# A nanobody against a pentapeptide repeat protein

The surface this nanobody covers lies toward the N-terminus of a pentapeptide repeat protein from Oscillatoriales. It comprises a short strand and nearby loops, with a mix of charged, polar and hydrophobic side chains.

Target sequence: MKANGSKKSFFINLKGADLTNANLAGINLGKADLEHAIFEGANLQDADFSQVRNLRVSQIKQAVNWQSARYHQSLQQELGIANY

Starting nanobody: QVQLVESGGGSVQAGGSLRLSCAASGKTLNNKVVGWFRQAPGKEREGVAALLPALGNTYYADSVKGRFTVSLDNAKNTVYLQMNSLKPEDTALYYCAASRNYALITIDEDEYDYWGQGTQVTVSA

Nothing here comes from the lab: structures are computed, and each effect is judged by how a model rates the interface. Each trial makes substitutions in the parent, the best design at that point, beginning with a nanobody that the model cannot place reliably on the target. Numbering is sequential along each chain rather than by an antibody scheme.

## CDR1 and CDR2

Trial 1 puts serine in place of Asn30 in CDR1 and alanine in place of Tyr59 in CDR2. The predicted effect is negative. Neither parent nor variant has a dependable pose, so contacts cannot explain the drop.

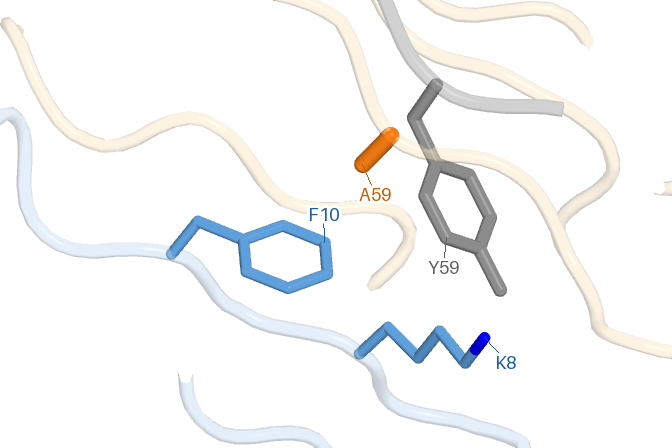
Alanine in place of Tyr59 near the target's Lys8 and Phe10, with the old side chain gray, the new one orange and target residues blue. In every panel, a dashed line is a polar contact in that particular model; the text follows the consensus of the predictions, so the two can differ.

Trial 2 tests threonine in place of Asn30 alone, and the predicted effect is again negative. The pose remains too uncertain to say why, and the starting design stays the parent.

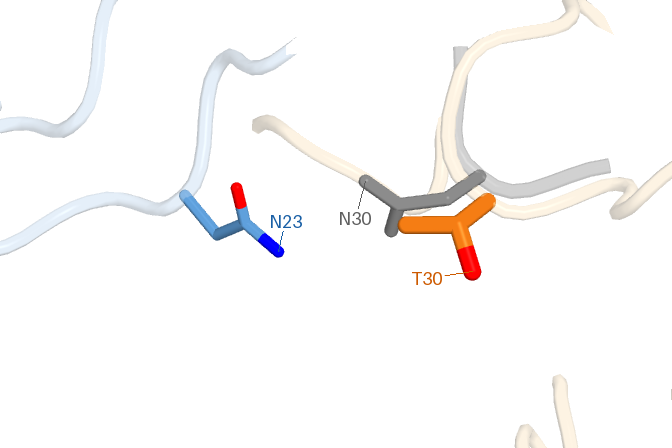
Threonine in place of Asn30, with the target's Asn23.

## CDR3 and the target's strand

Trial 3, with methionine in place of Ile105 in CDR3, has a positive predicted effect. A credible pose now emerges: Met105 forms a backbone-to-backbone hydrogen bond with the target's Phe10 and lies against Phe10 and Ile12. Isoleucine has the same backbone groups, so the advantage may be that an unbranched, flexible side chain fits these hydrophobic neighbors more easily. Met105 is carried forward.

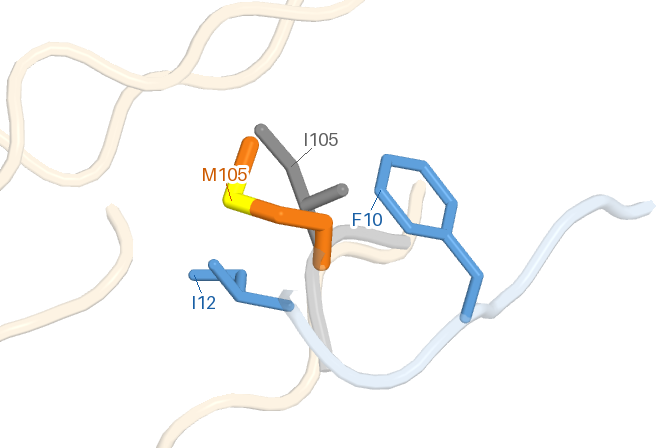
Methionine in place of Ile105, with the target's Phe10 and Ile12.

Trial 4 combines valine in place of Leu104 with serine in place of Thr106. The predicted effect is neutral. Leu104 spans the target's Ser9, Phe10 and Phe11, whereas the shorter valine reaches only Phe11. Ser106 keeps threonine's hydrogen bond to the target's Ser9 and adds one to the Lys8 backbone. Loss and gain may cancel, and the parent stands.

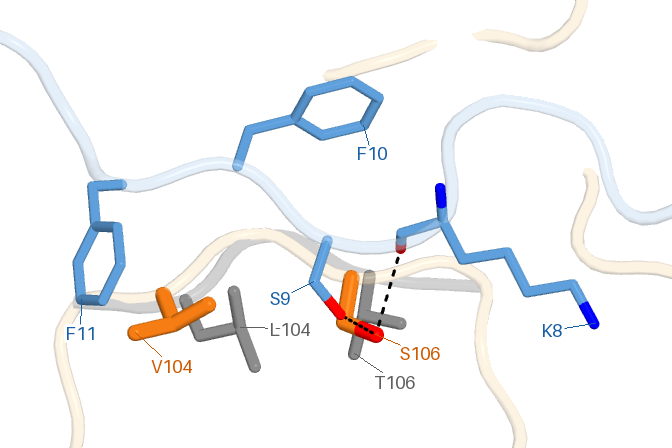
Valine in place of Leu104 and serine in place of Thr106, with the target's Lys8, Ser9, Phe10 and Phe11.

Trial 5 brings arginine in place of Val33 in CDR1 and glutamine in place of Asn101 in CDR3, for a positive predicted effect. Neither new residue touches the target consistently, though Asn101 grazed its Asn28. Elsewhere, the binder's Tyr59 meets the target's Phe10 and Thr106 bonds to the Lys8 backbone, while Asn57 and Met105 leave the target's Ile12. The benefit may be indirect, and both substitutions are kept.

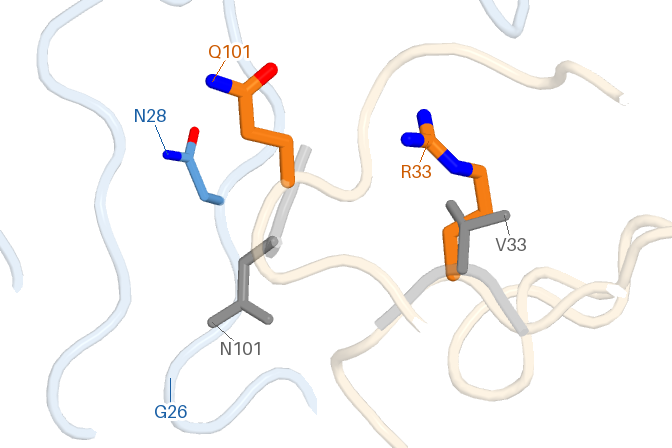
Glutamine in place of Asn101 and arginine in place of Val33, with the target's Gly26 and Asn28.

## Around the target's loops

Trial 6 returns to threonine in place of Asn30. On this parent the predicted effect is negative. Asn30 hydrogen bonds to the backbone of the target's Asn23, while threonine makes no lasting contact, perhaps because it falls short in this pose.

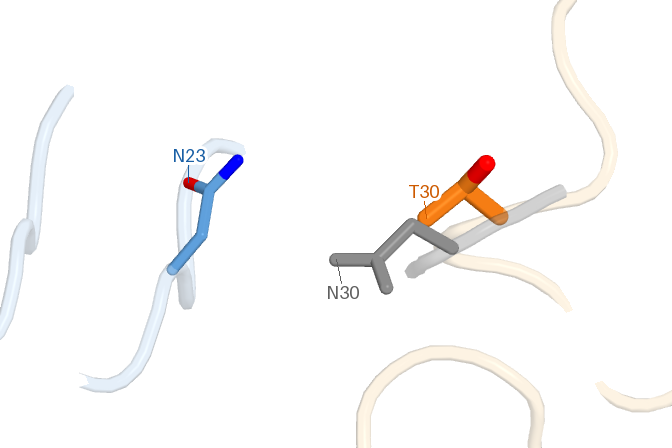
Threonine in place of Asn30, beside the target's Asn23.

Trial 7 introduces threonine in place of Asn31, phenylalanine in place of Leu55 in CDR2, and threonine in place of Tyr102. Together their predicted effect is positive. Leu55 touched only the target's Leu14, but Phe55 nestles among Ile12, Leu14, Leu19, Leu24, Ile27 and Leu29, an aliphatic patch well suited to a broad nonpolar ring.

Thr31 gives up asparagine's hydrogen bond to the target's Ala25 backbone and its contacts with Gly26 and Ile27. Thr102 rests on the target's Asn28, leaving Ile27 and Leu29, where tyrosine lay. The smaller residues may make room for the ring, but no substitution can take sole credit. All three enter the parent.

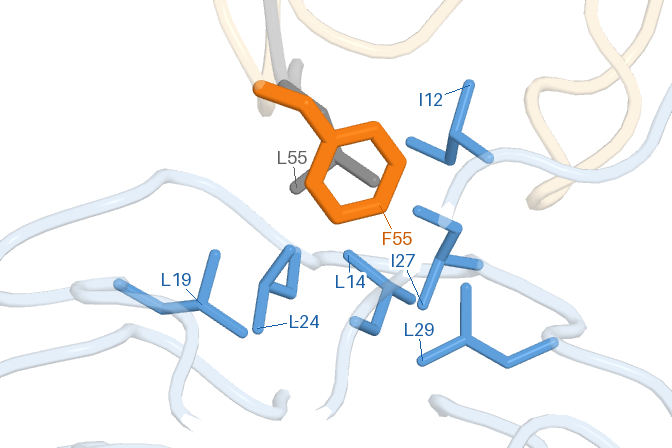
Phenylalanine in place of Leu55, with the target's Ile12, Leu14, Leu19, Leu24, Ile27 and Leu29.

Trial 8 uses phenylalanine in place of Thr31, threonine in place of Phe55 and histidine in place of Asp108. The predicted effect is strongly negative, and the model can no longer settle on a pose. Thr31 and Asp108 only brushed the target, so putting a small polar residue on the aliphatic patch is a plausible cause, though the others may contribute.

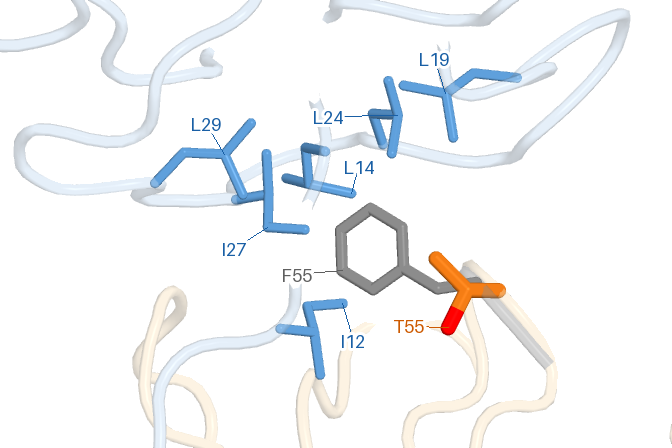
Threonine in place of Phe55, laid onto the parent's pose, with the target's Ile12, Leu14, Leu19, Leu24, Ile27 and Leu29.

Trial 9 pairs methionine in place of Thr31 with valine in place of Leu104, and the predicted effect is strongly negative. Again the pose becomes unreliable. Valine was tolerated in trial 4, albeit in another setting, which casts some suspicion on a bulky residue at 31, a feature shared with trial 8.

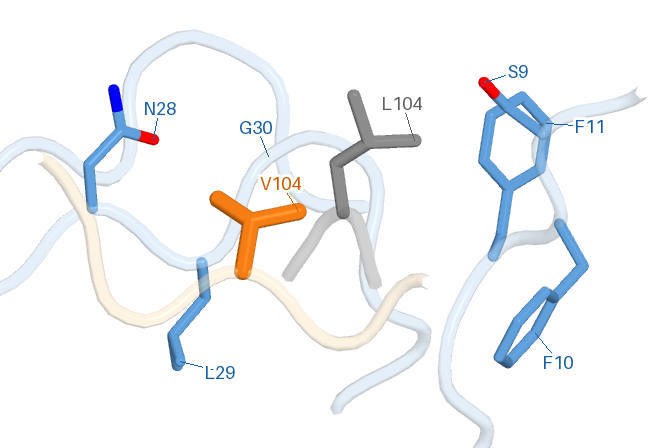
Valine in place of Leu104, with the target's Ser9, Phe10, Phe11, Asn28, Leu29 and Gly30.

In trial 10, leucine in place of Phe55 and leucine in place of Ile107 have a neutral predicted effect. Leu55 misses the target's Leu19 and Leu24 but still covers Ile12, Leu14, Ile27 and Leu29, so the patch apparently does not demand a ring. Leu107 keeps the backbone bond to the target's Lys8 while its side chain shifts from Lys8 to Ser6. The parent is unchanged.

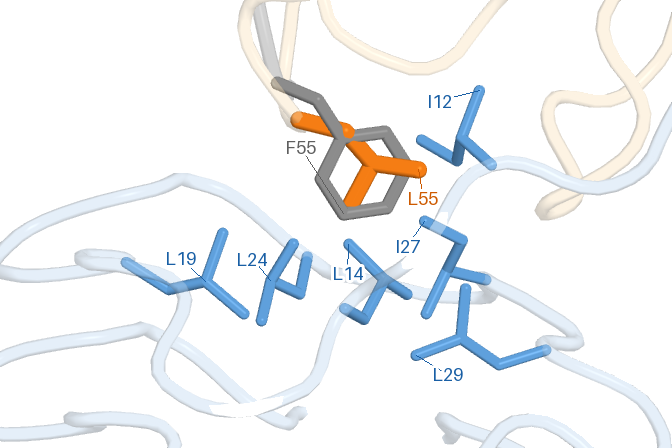
Leucine in place of Phe55, with the target's Ile12, Leu14, Leu19, Leu24, Ile27 and Leu29.

Trial 11 places tyrosine in place of Asn30 and glycine in place of Tyr59. A strongly negative predicted effect follows. Tyr30 leans on the target's Asn23 without asparagine's hydrogen bond. Glycine, having no side chain, loses Tyr59's bond to the target's Lys7 backbone and its packing against Lys7 and Phe10. The binder's Thr106 also releases the Lys8 backbone. Either substitution could be responsible.

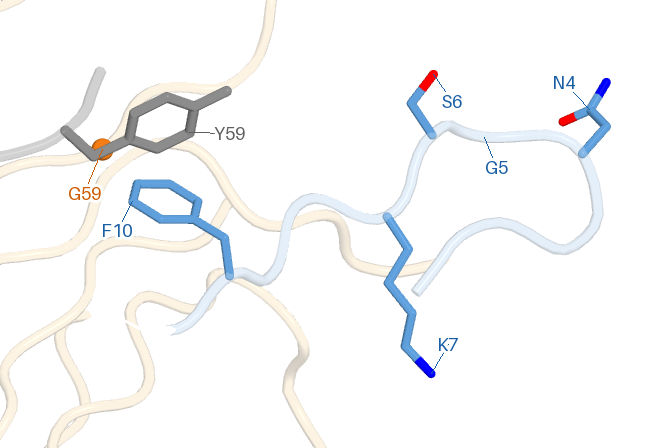
Glycine in place of Tyr59, with the target's Asn4, Gly5, Ser6, Lys7 and Phe10.

Trial 12 isolates valine in place of Phe55, and the predicted effect is negative. Of the target's aliphatic patch, valine reaches only Leu19. The binder's Gln101 and Ala103 gain hydrogen bonds to the target's backbone, but these do not appear to compensate. Position 55 seems to need reach as well as hydrophobicity.

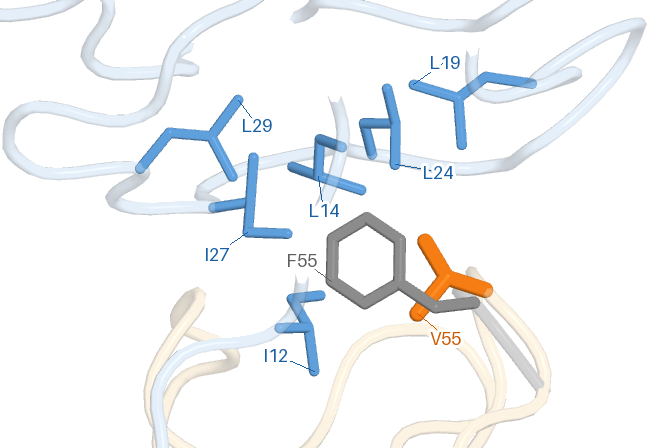
Valine in place of Phe55, with the target's Ile12, Leu14, Leu19, Leu24, Ile27 and Leu29.

Trial 13 joins threonine in place of Asn30 with lysine in place of Ser99 in CDR3. The predicted effect is positive. Thr30 preserves the hydrogen bond to the target's Asn23, which it failed to make in trial 6, and position 99 stays off the target. Elsewhere, the binder's Tyr59 moves from the target's Lys7 to Lys8, Ile107 meets Ser6, and Asp108 meets Lys7, whose charge complements its own. Threonine may suit the altered parent, or lysine may help indirectly. Both are carried forward.

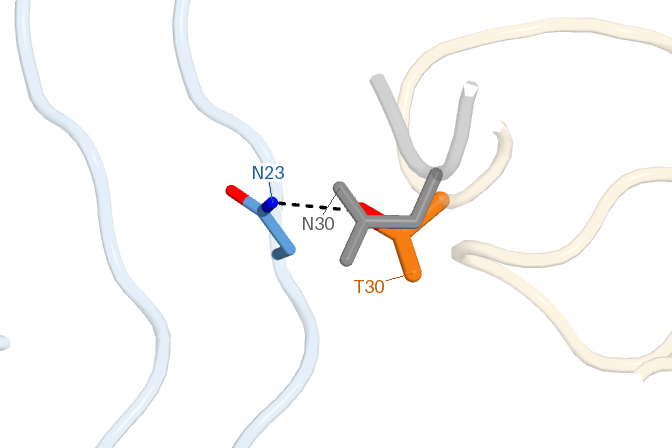
Threonine in place of Asn30, next to the target's Asn23.

## Along CDR3 and the edge of CDR1

Trial 14 tries serine in place of Thr30 and methionine in place of Ala103, with a strongly negative predicted effect. Ser30 still bonds to the target's Asn23. Met103 retains alanine's backbone bond to the target's Ile12 and adds packing against Ile12, Leu14, Leu29 and Ala32. These contacts do not explain the decline, although methionine might crowd the patch that the binder's Phe55 occupies.

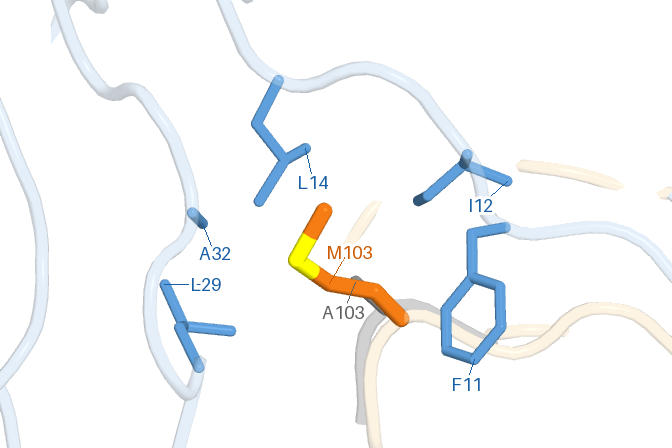
Methionine in place of Ala103, with the target's Phe11, Ile12, Leu14, Leu29 and Ala32.

Trial 15 has isoleucine in place of Thr28 in CDR1, valine in place of Ile107 and histidine in place of Asp108. Their predicted effect is negative. Position 28 merely skims the target's Asn23 either way. Val107 keeps its backbone bond but trades the target's Ser6 for Lys8, and His108 moves from Lys7 to Lys8. Removing an acid beside these lysines may hurt, as may the loss of Thr106's bond to the target's Ser9.

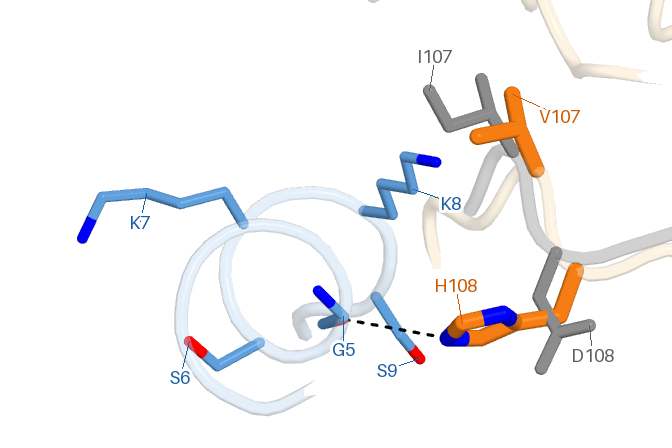
Valine in place of Ile107 and histidine in place of Asp108, with the target's Gly5, Ser6, Lys7, Lys8 and Ser9.

For trial 16, arginine in place of Thr102, the predicted effect is strongly negative. Both residues only graze the target around Asn28 and Leu29, though the binder's Thr30 loses its bond to Asn23. Earlier parents accommodated tyrosine here, so the trouble may be a positive charge beside the aliphatic patch rather than size alone.

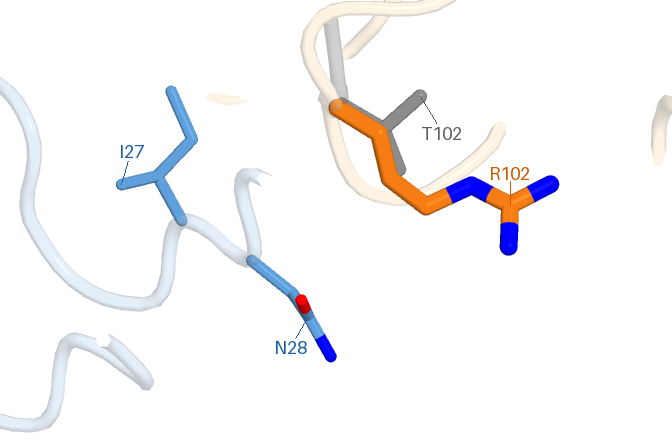
Arginine in place of Thr102, with the target's Ile27 and Asn28.

Trial 17 sets phenylalanine in place of Leu104, and the predicted effect is negative. The ring covers the target's Ser9, Phe10 and Phe11, just as leucine does. Farther along CDR3, however, Thr106 loses its bond to the target's Lys8 backbone, Ile107 leaves Ser6 and Asp108 leaves Lys7. The extra bulk may nudge the loop out of position.

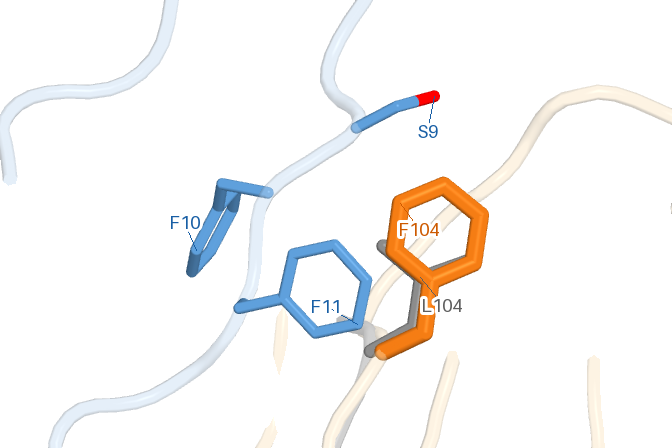
Phenylalanine in place of Leu104, with the target's Ser9, Phe10 and Phe11.

Isoleucine in place of Arg100 and valine in place of Leu104 make up trial 18, whose predicted effect is negative. Isoleucine's side chain cannot reproduce arginine's hydrogen bond to the target's Gly26 backbone, and valine again reaches only Phe11. Either loss, or both, could account for the result.

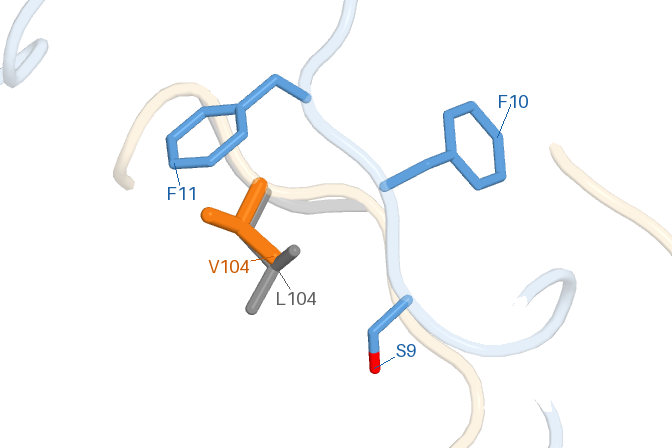
Valine in place of Leu104, with the target's Ser9, Phe10 and Phe11.

Trial 19 combines tryptophan in place of Ala103 with arginine in place of Asp108. The predicted effect is negative. Trp103 keeps the backbone bond to the target's Ile12, bonds to the Leu29 backbone, and presses against Phe11, Leu14, Leu29 and Ala32. Arg108 stays beside the target's Lys7, now pairing like charges. Repulsion there or crowding at 103 may outweigh the added contacts.

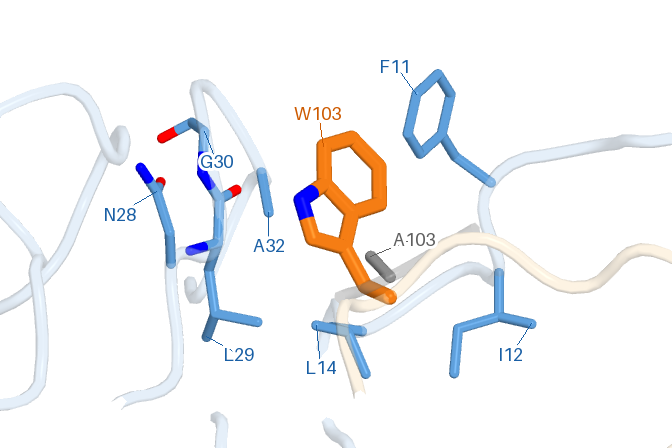
Tryptophan in place of Ala103, with the target's Phe11, Ile12, Leu14, Asn28, Leu29, Gly30 and Ala32.

## The whole interface

The best design is the one from trial 13, carrying Thr30, Thr31, Arg33, Phe55, Lys99, Gln101, Thr102 and Met105. Its predicted interface is confident and rates far above that of the start.

Final nanobody: QVQLVESGGGSVQAGGSLRLSCAASGKTLTTKRVGWFRQAPGKEREGVAALLPAFGNTYYADSVKGRFTVSLDNAKNTVYLQMNSLKPEDTALYYCAAKRQTALMTIDEDEYDYWGQGTQVTVSA

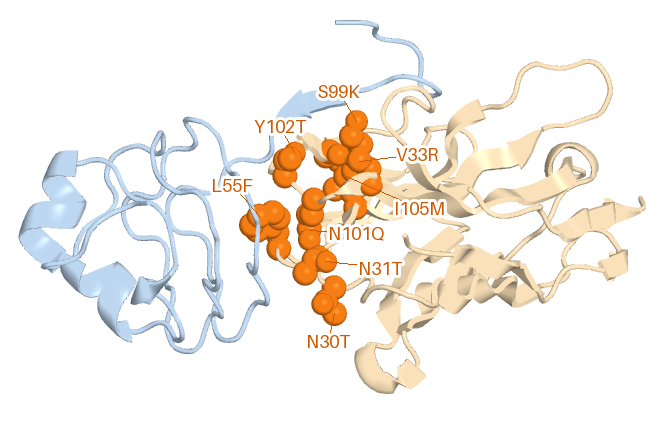
The final complex, with the target pale blue, the binder pale orange and side chains that differ from the start as orange spheres.

The predictions favor a CDR3 that runs alongside the target's strand, with the backbones of Ala103, Met105 and Ile107 bonded to the target's Ile12, Phe10 and Lys8. Along it they prefer methionine at 105, leucine at 104, a small hydroxyl side chain at 106 for the target's Ser9, and probably an acid at 108 near Lys7.

They also favor a sizable hydrophobic residue at 55 to cover the target's aliphatic patch: phenylalanine, or perhaps leucine. The binder's Leu52 and Asn57 flank it against the target's Ile12, and Tyr59 lies on Lys8 and Phe10. At the rim, the favored design offers hydrogen bonds from Thr30 to the target's Asn23 and from Arg100 to the Gly26 backbone.

The clearest things to avoid are valine at 55, arginine at 102 and phenylalanine at 104, each unfavorable on its own. Bulk at 31 or 103, removal of the ring at 59 and loss of the acid at 108 also look unfavorable, though these were only tested alongside other substitutions.